The target was a tetratricopeptide TPR_2 repeat protein from Syntrophothermus.

Target sequence: MAGKKKLGMGLDLLLSSVQSSVNQPGGIVDWNRIQSVFDQARREDEAGNVFEAYYLYRLASDLVREKGPAITPEAKSLASQSLNNAAVILYEHGYTAQARRLLEKAVQVCPDNLTARDNLNSLLQGG

Starting minibinder: GPVYLVIKANKDGKPDGNYTVFPQPVEELSKEEVKIYIDLAKAPKRKDLEENLRHLEEHLKKLEQ

This is the structural model for those sequences.
Amino acid sequence: MAGKKKLGMGLDLLLSSVQSSVNQPGGIVDWNRIQSVFDQARREDEAGNVFEAYYLYRLASDLVREKGPAITPEAKSLASQSLNNAAVILYEHGYTAQARRLLEKAVQVCPDNLTARDNLNSLLQGG
Amino acid sequence: GPVYLVIKANKDGKPDGNYTVFPQPVEELSKEEVKIYIDLAKAPKRKDLEENLRHLEEHLKKLEQ
């Protein structure tokens, strides 16, 4: 798994593969492809490409089906991390109310996400 | 037809592994999302996202009618 995340696949190829998998009959989401979207969001975030990073974090979260019976704890954690990181981008750009809503969703999806809980608490204290 | 945004990771005009197109049409974005994406498009490199910005601003106008 870790080695595949460093293979350097193009973003266009990753997004095409993820969308195709999401639309397959049965509704099963390819976990490796969702992980790749999240990893790319992290790379764009680290590069300062906030437009791309925000979109990719939201895409990764959306691809995890919260209401599906097959959603695993790992998928919930990934969705929560994605929402948390998207919220940080929003907060840094002055969208405090929207950041709060995403952090609330991140905690709802994965209550054990201590980072999201700490960020939400900090935002509520400072806001 | 539907209008899509373009995500570019490289501003040299060269395609690379991070180049892609939004998988969903702009018309499916909510008013709140459109405003966010407009602001994020202006923050880093406006010329690279100029076409996306045009599409987002056009949709926002329709939503505010």

All structures and binding effects described here were predicted by computation, and none was measured in an experiment.

## Round 1: K8Q and I36L

The K8Q/I36L mutant showed diminished predicted binding and was set aside. In the binder's first helix, Ile36 had packed against target Tyr54, Leu90 and Tyr95, while Lys8, on the first strand, only grazed target Glu52. Leucine branches farther from the backbone than isoleucine and may have fitted less well, but the mutant could not be placed reliably and neither mutation was tested alone.

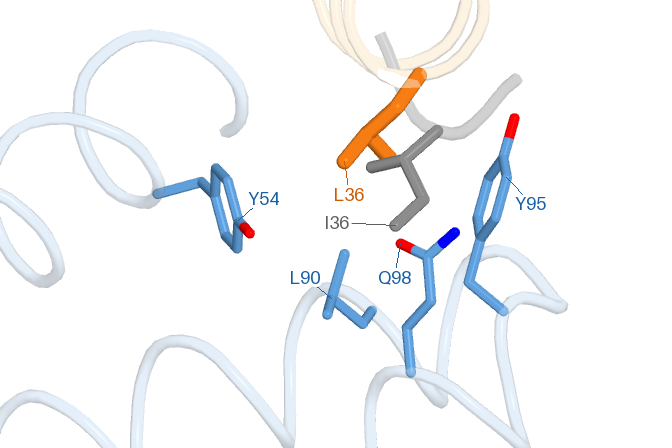
I36L beside target Tyr54, Leu90, Tyr95 and Gln98, with the old side chain gray, the new one orange and target residues blue. In every panel, a dashed line is a polar contact in that particular model; the description keeps to bonds found in a majority of the models.

## Round 2: F22L and K35Q

With F22L and K35Q in place, the binder was predicted to roughly match the working design, which was retained. The pose shifted. On the second strand, Leu22 kept phenylalanine's contact with target Tyr55 but no longer reached target Phe51. Binder Gln35 preserved a backbone hydrogen bond to target Tyr95 and added packing against it, so loss and gain may have offset each other.

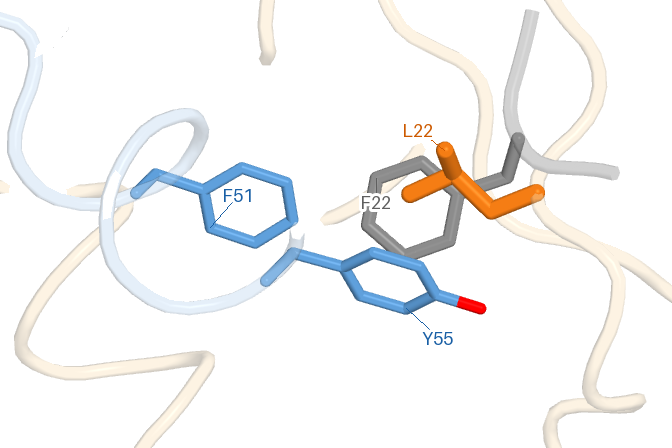
F22L with target Phe51 and Tyr55.

## Round 3: A9K and I36Y

Swapped into the working design, A9K and I36Y impaired modelled binding and were dropped. Binder Ala9 had lain at the fringe of target Glu44, a plausible partner for lysine, but no dependable pose emerged. Tyrosine may have been too bulky for the space Ile36 occupied among target Tyr54, Leu90 and Tyr95.

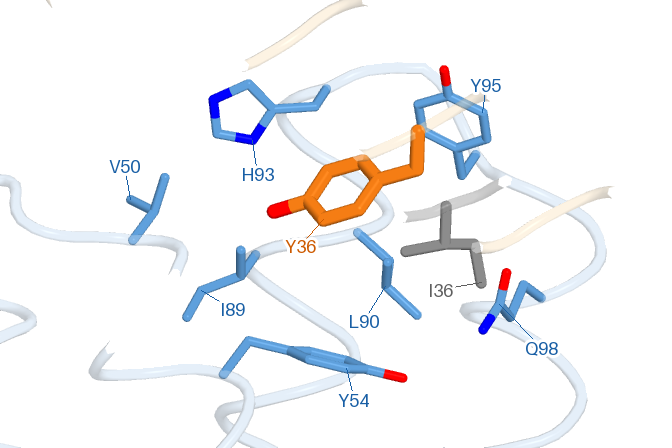
I36Y among target residues including Tyr54, Leu90, His93 and Tyr95.

## Round 4: E32R and Y37K

Given E32R and Y37K, the variant was expected to fall far short of the working design in binding, and it went no further. Its placement was uncertain, but both mutations removed well-matched chemistry from the first helix. Binder Glu32 had formed a salt bridge with target Arg101, which arginine would tend to repel. Binder Tyr37 had packed against target Phe51, Tyr54 and Tyr55, an aromatic surface that a flexible, charged lysine would probably cover poorly.

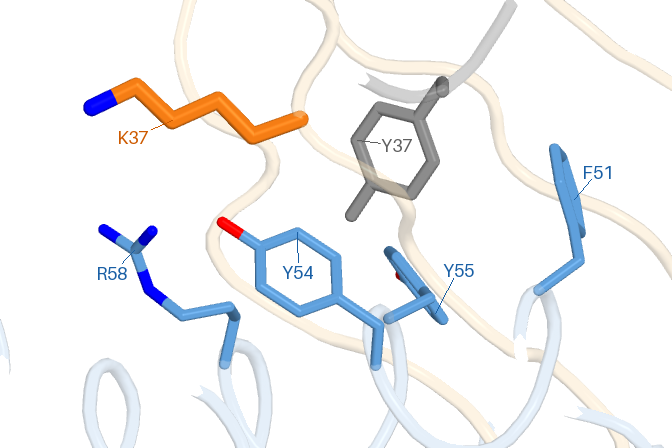
Y37K laid onto the earlier design's pose, with target Phe51, Tyr54, Tyr55 and Arg58.

## Round 5: L5A and D39N

The predicted outcome of L5A and D39N was a less stable complex, and both were discarded. Binder Asp39 had packed against target Tyr95 and hydrogen-bonded to it, whereas binder Leu5 merely brushed target Phe51. Asparagine can also hydrogen-bond, and shortening Leu5 might have disturbed the binder's own packing. Without a trustworthy pose, the cause remained open.

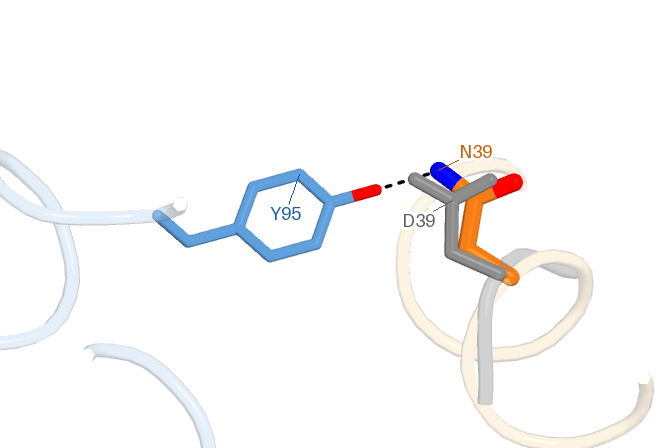
D39N beside target Tyr95.

## Round 6: N10S and F22Y

The N10S/F22Y mutant showed greatly enhanced predicted binding and became the working design. Binder Phe22 had contacted target Phe51 and Tyr55. In a shifted pose, Tyr22 packed against target Val37, Gln40, Tyr55, Leu56 and Leu59 and hydrogen-bonded to Gln40. A ring bearing a hydroxyl seemed well suited to this hydrophobic patch with a polar rim.

Binder Asn10 had made no lasting contact, but Ser10 formed backbone hydrogen bonds to target Gln40 and Glu44. Binder Ala9 and Thr20 also engaged that glutamine, and binder Gln24 replaced Pro23 against target Tyr55. The gain probably reflected this broader engagement of the strands and could not be assigned to one mutation.

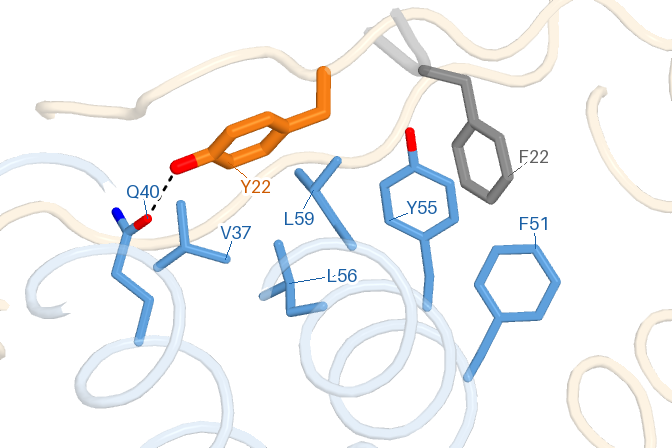
F22Y with target Val37, Gln40, Phe51, Tyr55, Leu56 and Leu59.

## Round 7: D16S and E27S

With D16S and E27S in place, the binder was predicted to outbind the working design, and both were carried forward. Neither loop position touched the target consistently before or after. As the pose moved, binder Leu5 gained packing on target Phe51 and Tyr55, and binder Ser10 gained a hydrogen bond to target Glu44. Binder Ala9 and Thr20 lost contacts with target Gln40, as did binder Tyr22 with target Val37. Removing negative charge may have helped near the target's glutamates, but the contacts gave no clear explanation.

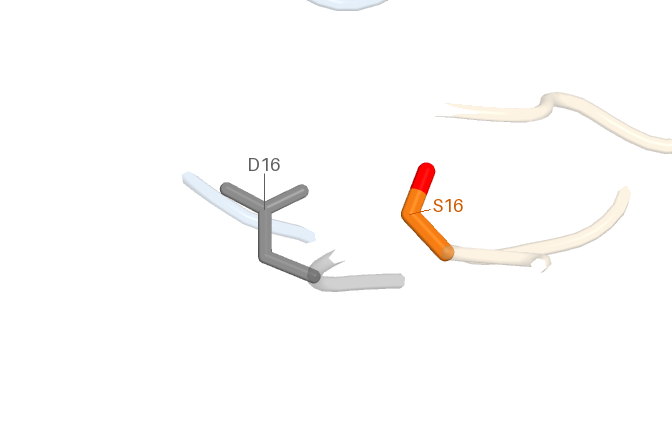
D16S, with the old binder laid onto the new pose and no target residue near enough to be drawn.

## Round 8: S10E and L56I

Introduced into the working design, S10E and L56I severely impaired modelled binding and were not kept. Binder Ser10 had hydrogen-bonded to target Gln40 and Glu44, so a glutamate there risked repulsion from Glu44. The binder's Leu56, in its second helix, had scarcely reached target Phe51, although isoleucine could have upset that helix. The variant had no reliable pose in which to check either idea.

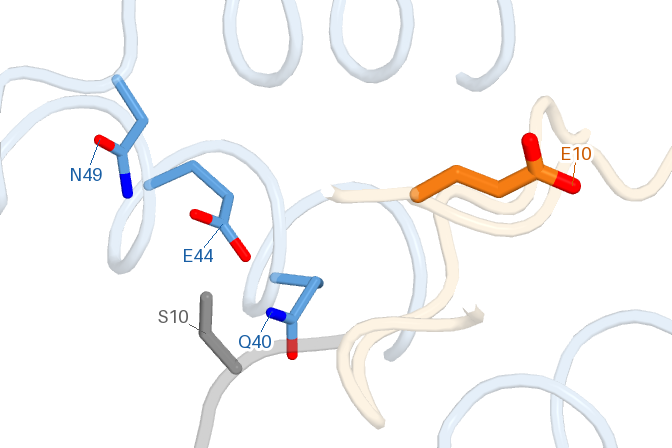
S10E laid onto the earlier design's pose, with target Gln40, Glu44 and Asn49.

## Round 9: P23K and P44S

Given P23K and P44S, the variant was expected to surpass the working design in binding, and it took that design's place. Binder position 23 stayed marginal to target Tyr55. In the loop after the first helix, Pro44 had lacked any stable contact, whereas Ser44 packed against target Asn49 and hydrogen-bonded to target Glu52 and the backbone of Val50. Serine offers a hydroxyl and a backbone NH, both absent from proline, which plausibly suited this polar site.

The pose also shifted, bringing binder Ala9 and Lys11 into backbone hydrogen bonds with target Gln40 and Arg43, respectively. Binder Leu5 lost its aromatic contacts, and Ser10 held target Glu44 through a backbone bond only.

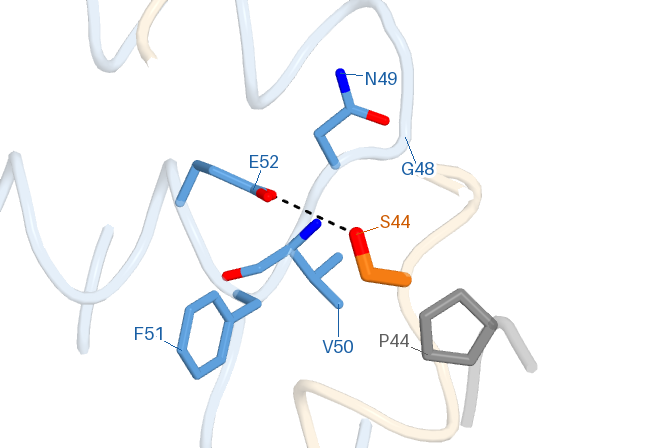
P44S with target Gly48, Asn49, Val50, Phe51 and Glu52.

## Round 10: L49K and N52F

The computed outcome of L49K and N52F was a complex of about the same stability, so the working design stood. At binder loop position 49, lysine exchanged leucine's packing on target Phe51 for a salt bridge with target Glu52. Binder Phe52 packed on target Phe51, as asparagine already had. Other contacts came and went, suggesting an even trade.

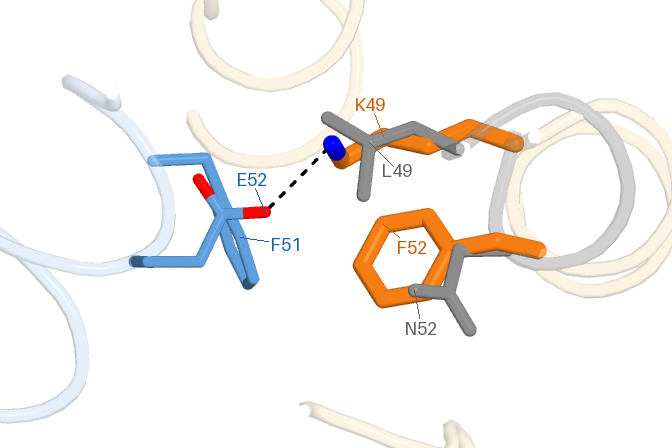
L49K and N52F beside target Phe51 and Glu52.

## Round 11: I7M and K45L

The I7M/K45L mutant showed sharply diminished predicted binding and was abandoned. Binder Ile7 had packed on target Glu52 and Tyr55, and Met7 additionally reached target Phe51 and Leu56. Binder Lys45 had packed on target Gly48 and shared a backbone-to-backbone hydrogen bond with it, but Leu45 made no persistent contact. In the altered pose, binder Thr20 also lost its bond to target Gln40, and binder Tyr22 left target Val37. These losses apparently outweighed the added packing.

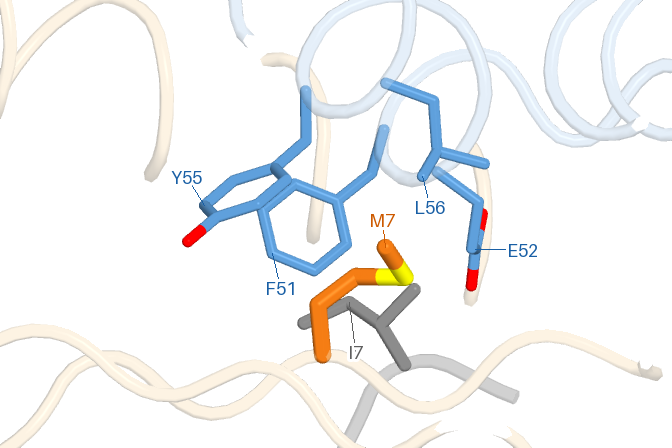
I7M with target Phe51, Glu52, Tyr55 and Leu56, the old binder laid onto the new pose.

## Round 12: D12E and I36V

With D12E and I36V in place, the binder appeared to match the working design in predicted binding, and neither was adopted. Binder loop residue 12 remained at the edge of target Arg43. Binder Val36, branched like isoleucine but shorter, still packed against target Tyr54, Leu90 and Tyr95, so the extra carbon seemed dispensable.

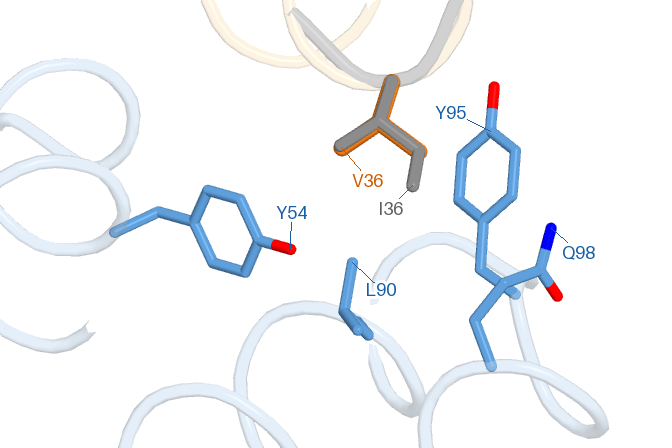
I36V with target Tyr54, Leu90, Tyr95 and Gln98.

## Round 13: P15D and K35E

Swapped into the working design, P15D and K35E left modelled binding essentially unaltered and were not retained. Binder loop position 15 stayed clear of steady contact, and binder Glu35 kept the backbone hydrogen bond to target Tyr95. A bond made through the main chain could explain why this position accepted both glutamine and a charge reversal.

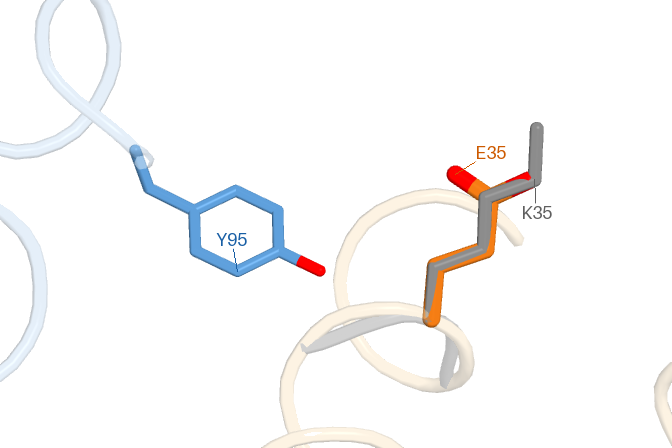
K35E beside target Tyr95.

## Round 14: Q24Y and D39K

Given Q24Y and D39K, the variant was expected to roughly equal the working design in binding and did not replace it. Binder Tyr24 packed on target Tyr55, as glutamine had. Binder Lys39 gave up aspartate's hydrogen bond to target Tyr95 but packed against both that ring and target His93. The bond thus appeared replaceable, which cautioned against blaming D39N alone for round 5.

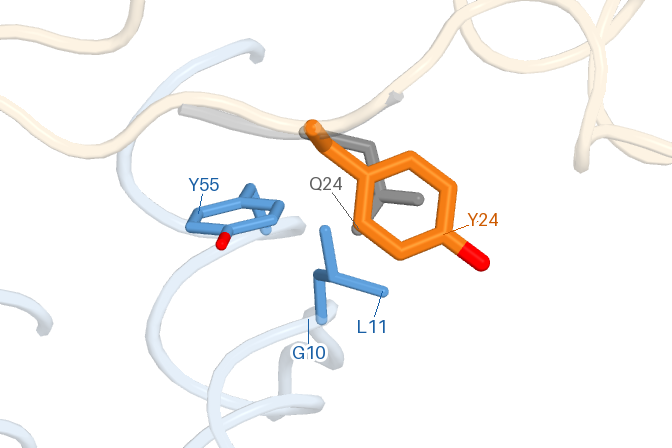
Q24Y with target Gly10, Leu11 and Tyr55.

## Round 15: Y22W and K23R

The predicted outcome of Y22W and K23R was little change in the stability of the complex, and the working design remained. Binder Trp22 kept the packing on target Tyr55, Leu56 and Leu59 but lost target Val37 and the hydrogen bond to Gln40, while binder Arg23 made no steady contact. Binder Ala9 gained packing on target Glu44, and binder Gln24 a hydrogen bond to target Tyr55, perhaps in compensation. The tyrosine hydroxyl did not seem essential.

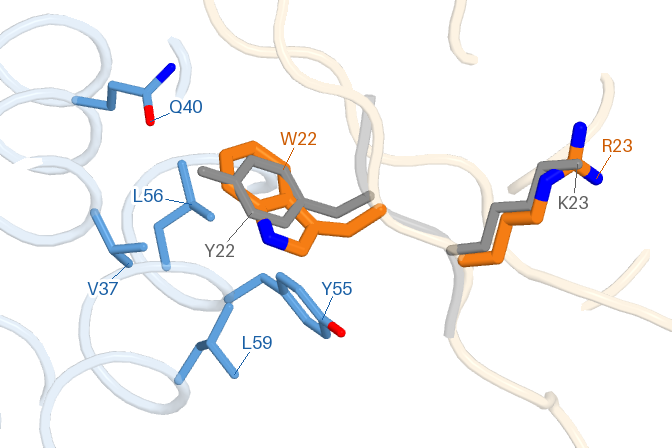
Y22W and K23R with target Val37, Gln40, Tyr55, Leu56 and Leu59.

## Round 16: I7M and L49F

The I7M/L49F mutant showed reduced predicted binding and was passed over. Binder Met7 again extended to target Phe51 and Leu56, and binder Phe49 added target Glu52 to leucine's contact with Phe51. However, binder Tyr22 and Gln24 lost packing on target Tyr55, and binder Asn52 lost target Phe51. The new side chains may have displaced useful neighbors. Both setbacks involving Met7 cast suspicion on it, though it was never tested alone.

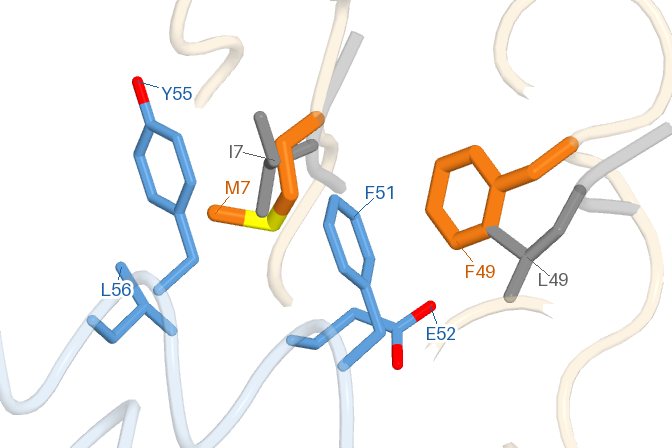
I7M and L49F with target Phe51, Glu52, Tyr55 and Leu56.

## Round 17: S10Q and I36A

With S10Q and I36A in place, the binder was predicted to bind about as well as the working design, which was kept. Binder Gln10 retained the backbone hydrogen bond to target Glu44 and added others to Gln40 and Arg43. Binder Ala36 lost target Tyr54 and Leu90, touching only Tyr95. Either the smaller side chain cost little or the new bonds made up for it.

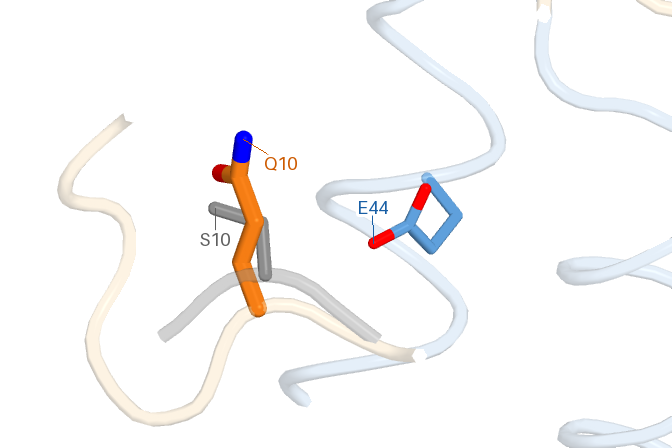
S10Q beside target Glu44.

## The resulting design

The best design came from round 9 and carried N10S, D16S, F22Y, P23K, E27S and P44S. Its predicted binding was far better than that of the start, and its interface was modelled with confidence.

Final sequence: GPVYLVIKASKDGKPSGNYTVYKQPVSELSKEEVKIYIDLAKASKRKDLEENLRHLEEHLKKLEQ

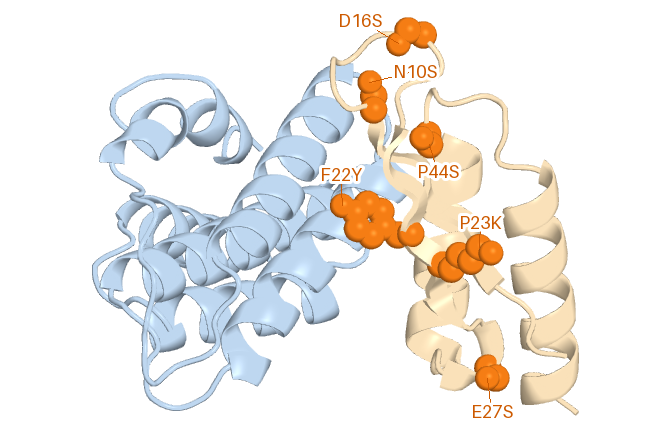
The whole final complex, with the target pale blue, the binder pale orange and side chains that differ from the start as orange spheres.

## What the predictions favored

The predictions favored a first helix that covered the target's aromatic surface. Binder Tyr37 lay against target Phe51, Tyr54 and Tyr55, and binder Leu40, never varied, contacted target Val50, Phe51, Tyr54, Ile89 and His93. Binder position 36 accepted isoleucine, valine or alanine, and binder Glu32 complemented target Arg101. Binder positions 35 and 39 tolerated either charge.

On the strands, the models favored an aromatic residue at binder position 22, tyrosine or tryptophan, against target Tyr55, Leu56 and Leu59. Neutral, polar serine or glutamine suited binder position 10, within a stretch that made backbone hydrogen bonds to target Gln40, Arg43 and Glu44. In the loop after the first helix, binder Ser44, Lys45 and Arg46 offered polar partners to the target segment from Gly48 to Glu52, with Arg46 forming salt bridges to target Glu44 and Glu52.

Because the mutations came in pairs, the warnings were provisional. The predictions disfavored binders with arginine at position 32 and lysine at 37, glutamate at 10, leucine or tyrosine at 36, methionine at 7, or leucine at 45. Extra packing was no guarantee of stronger predicted binding when existing contacts were lost along the way.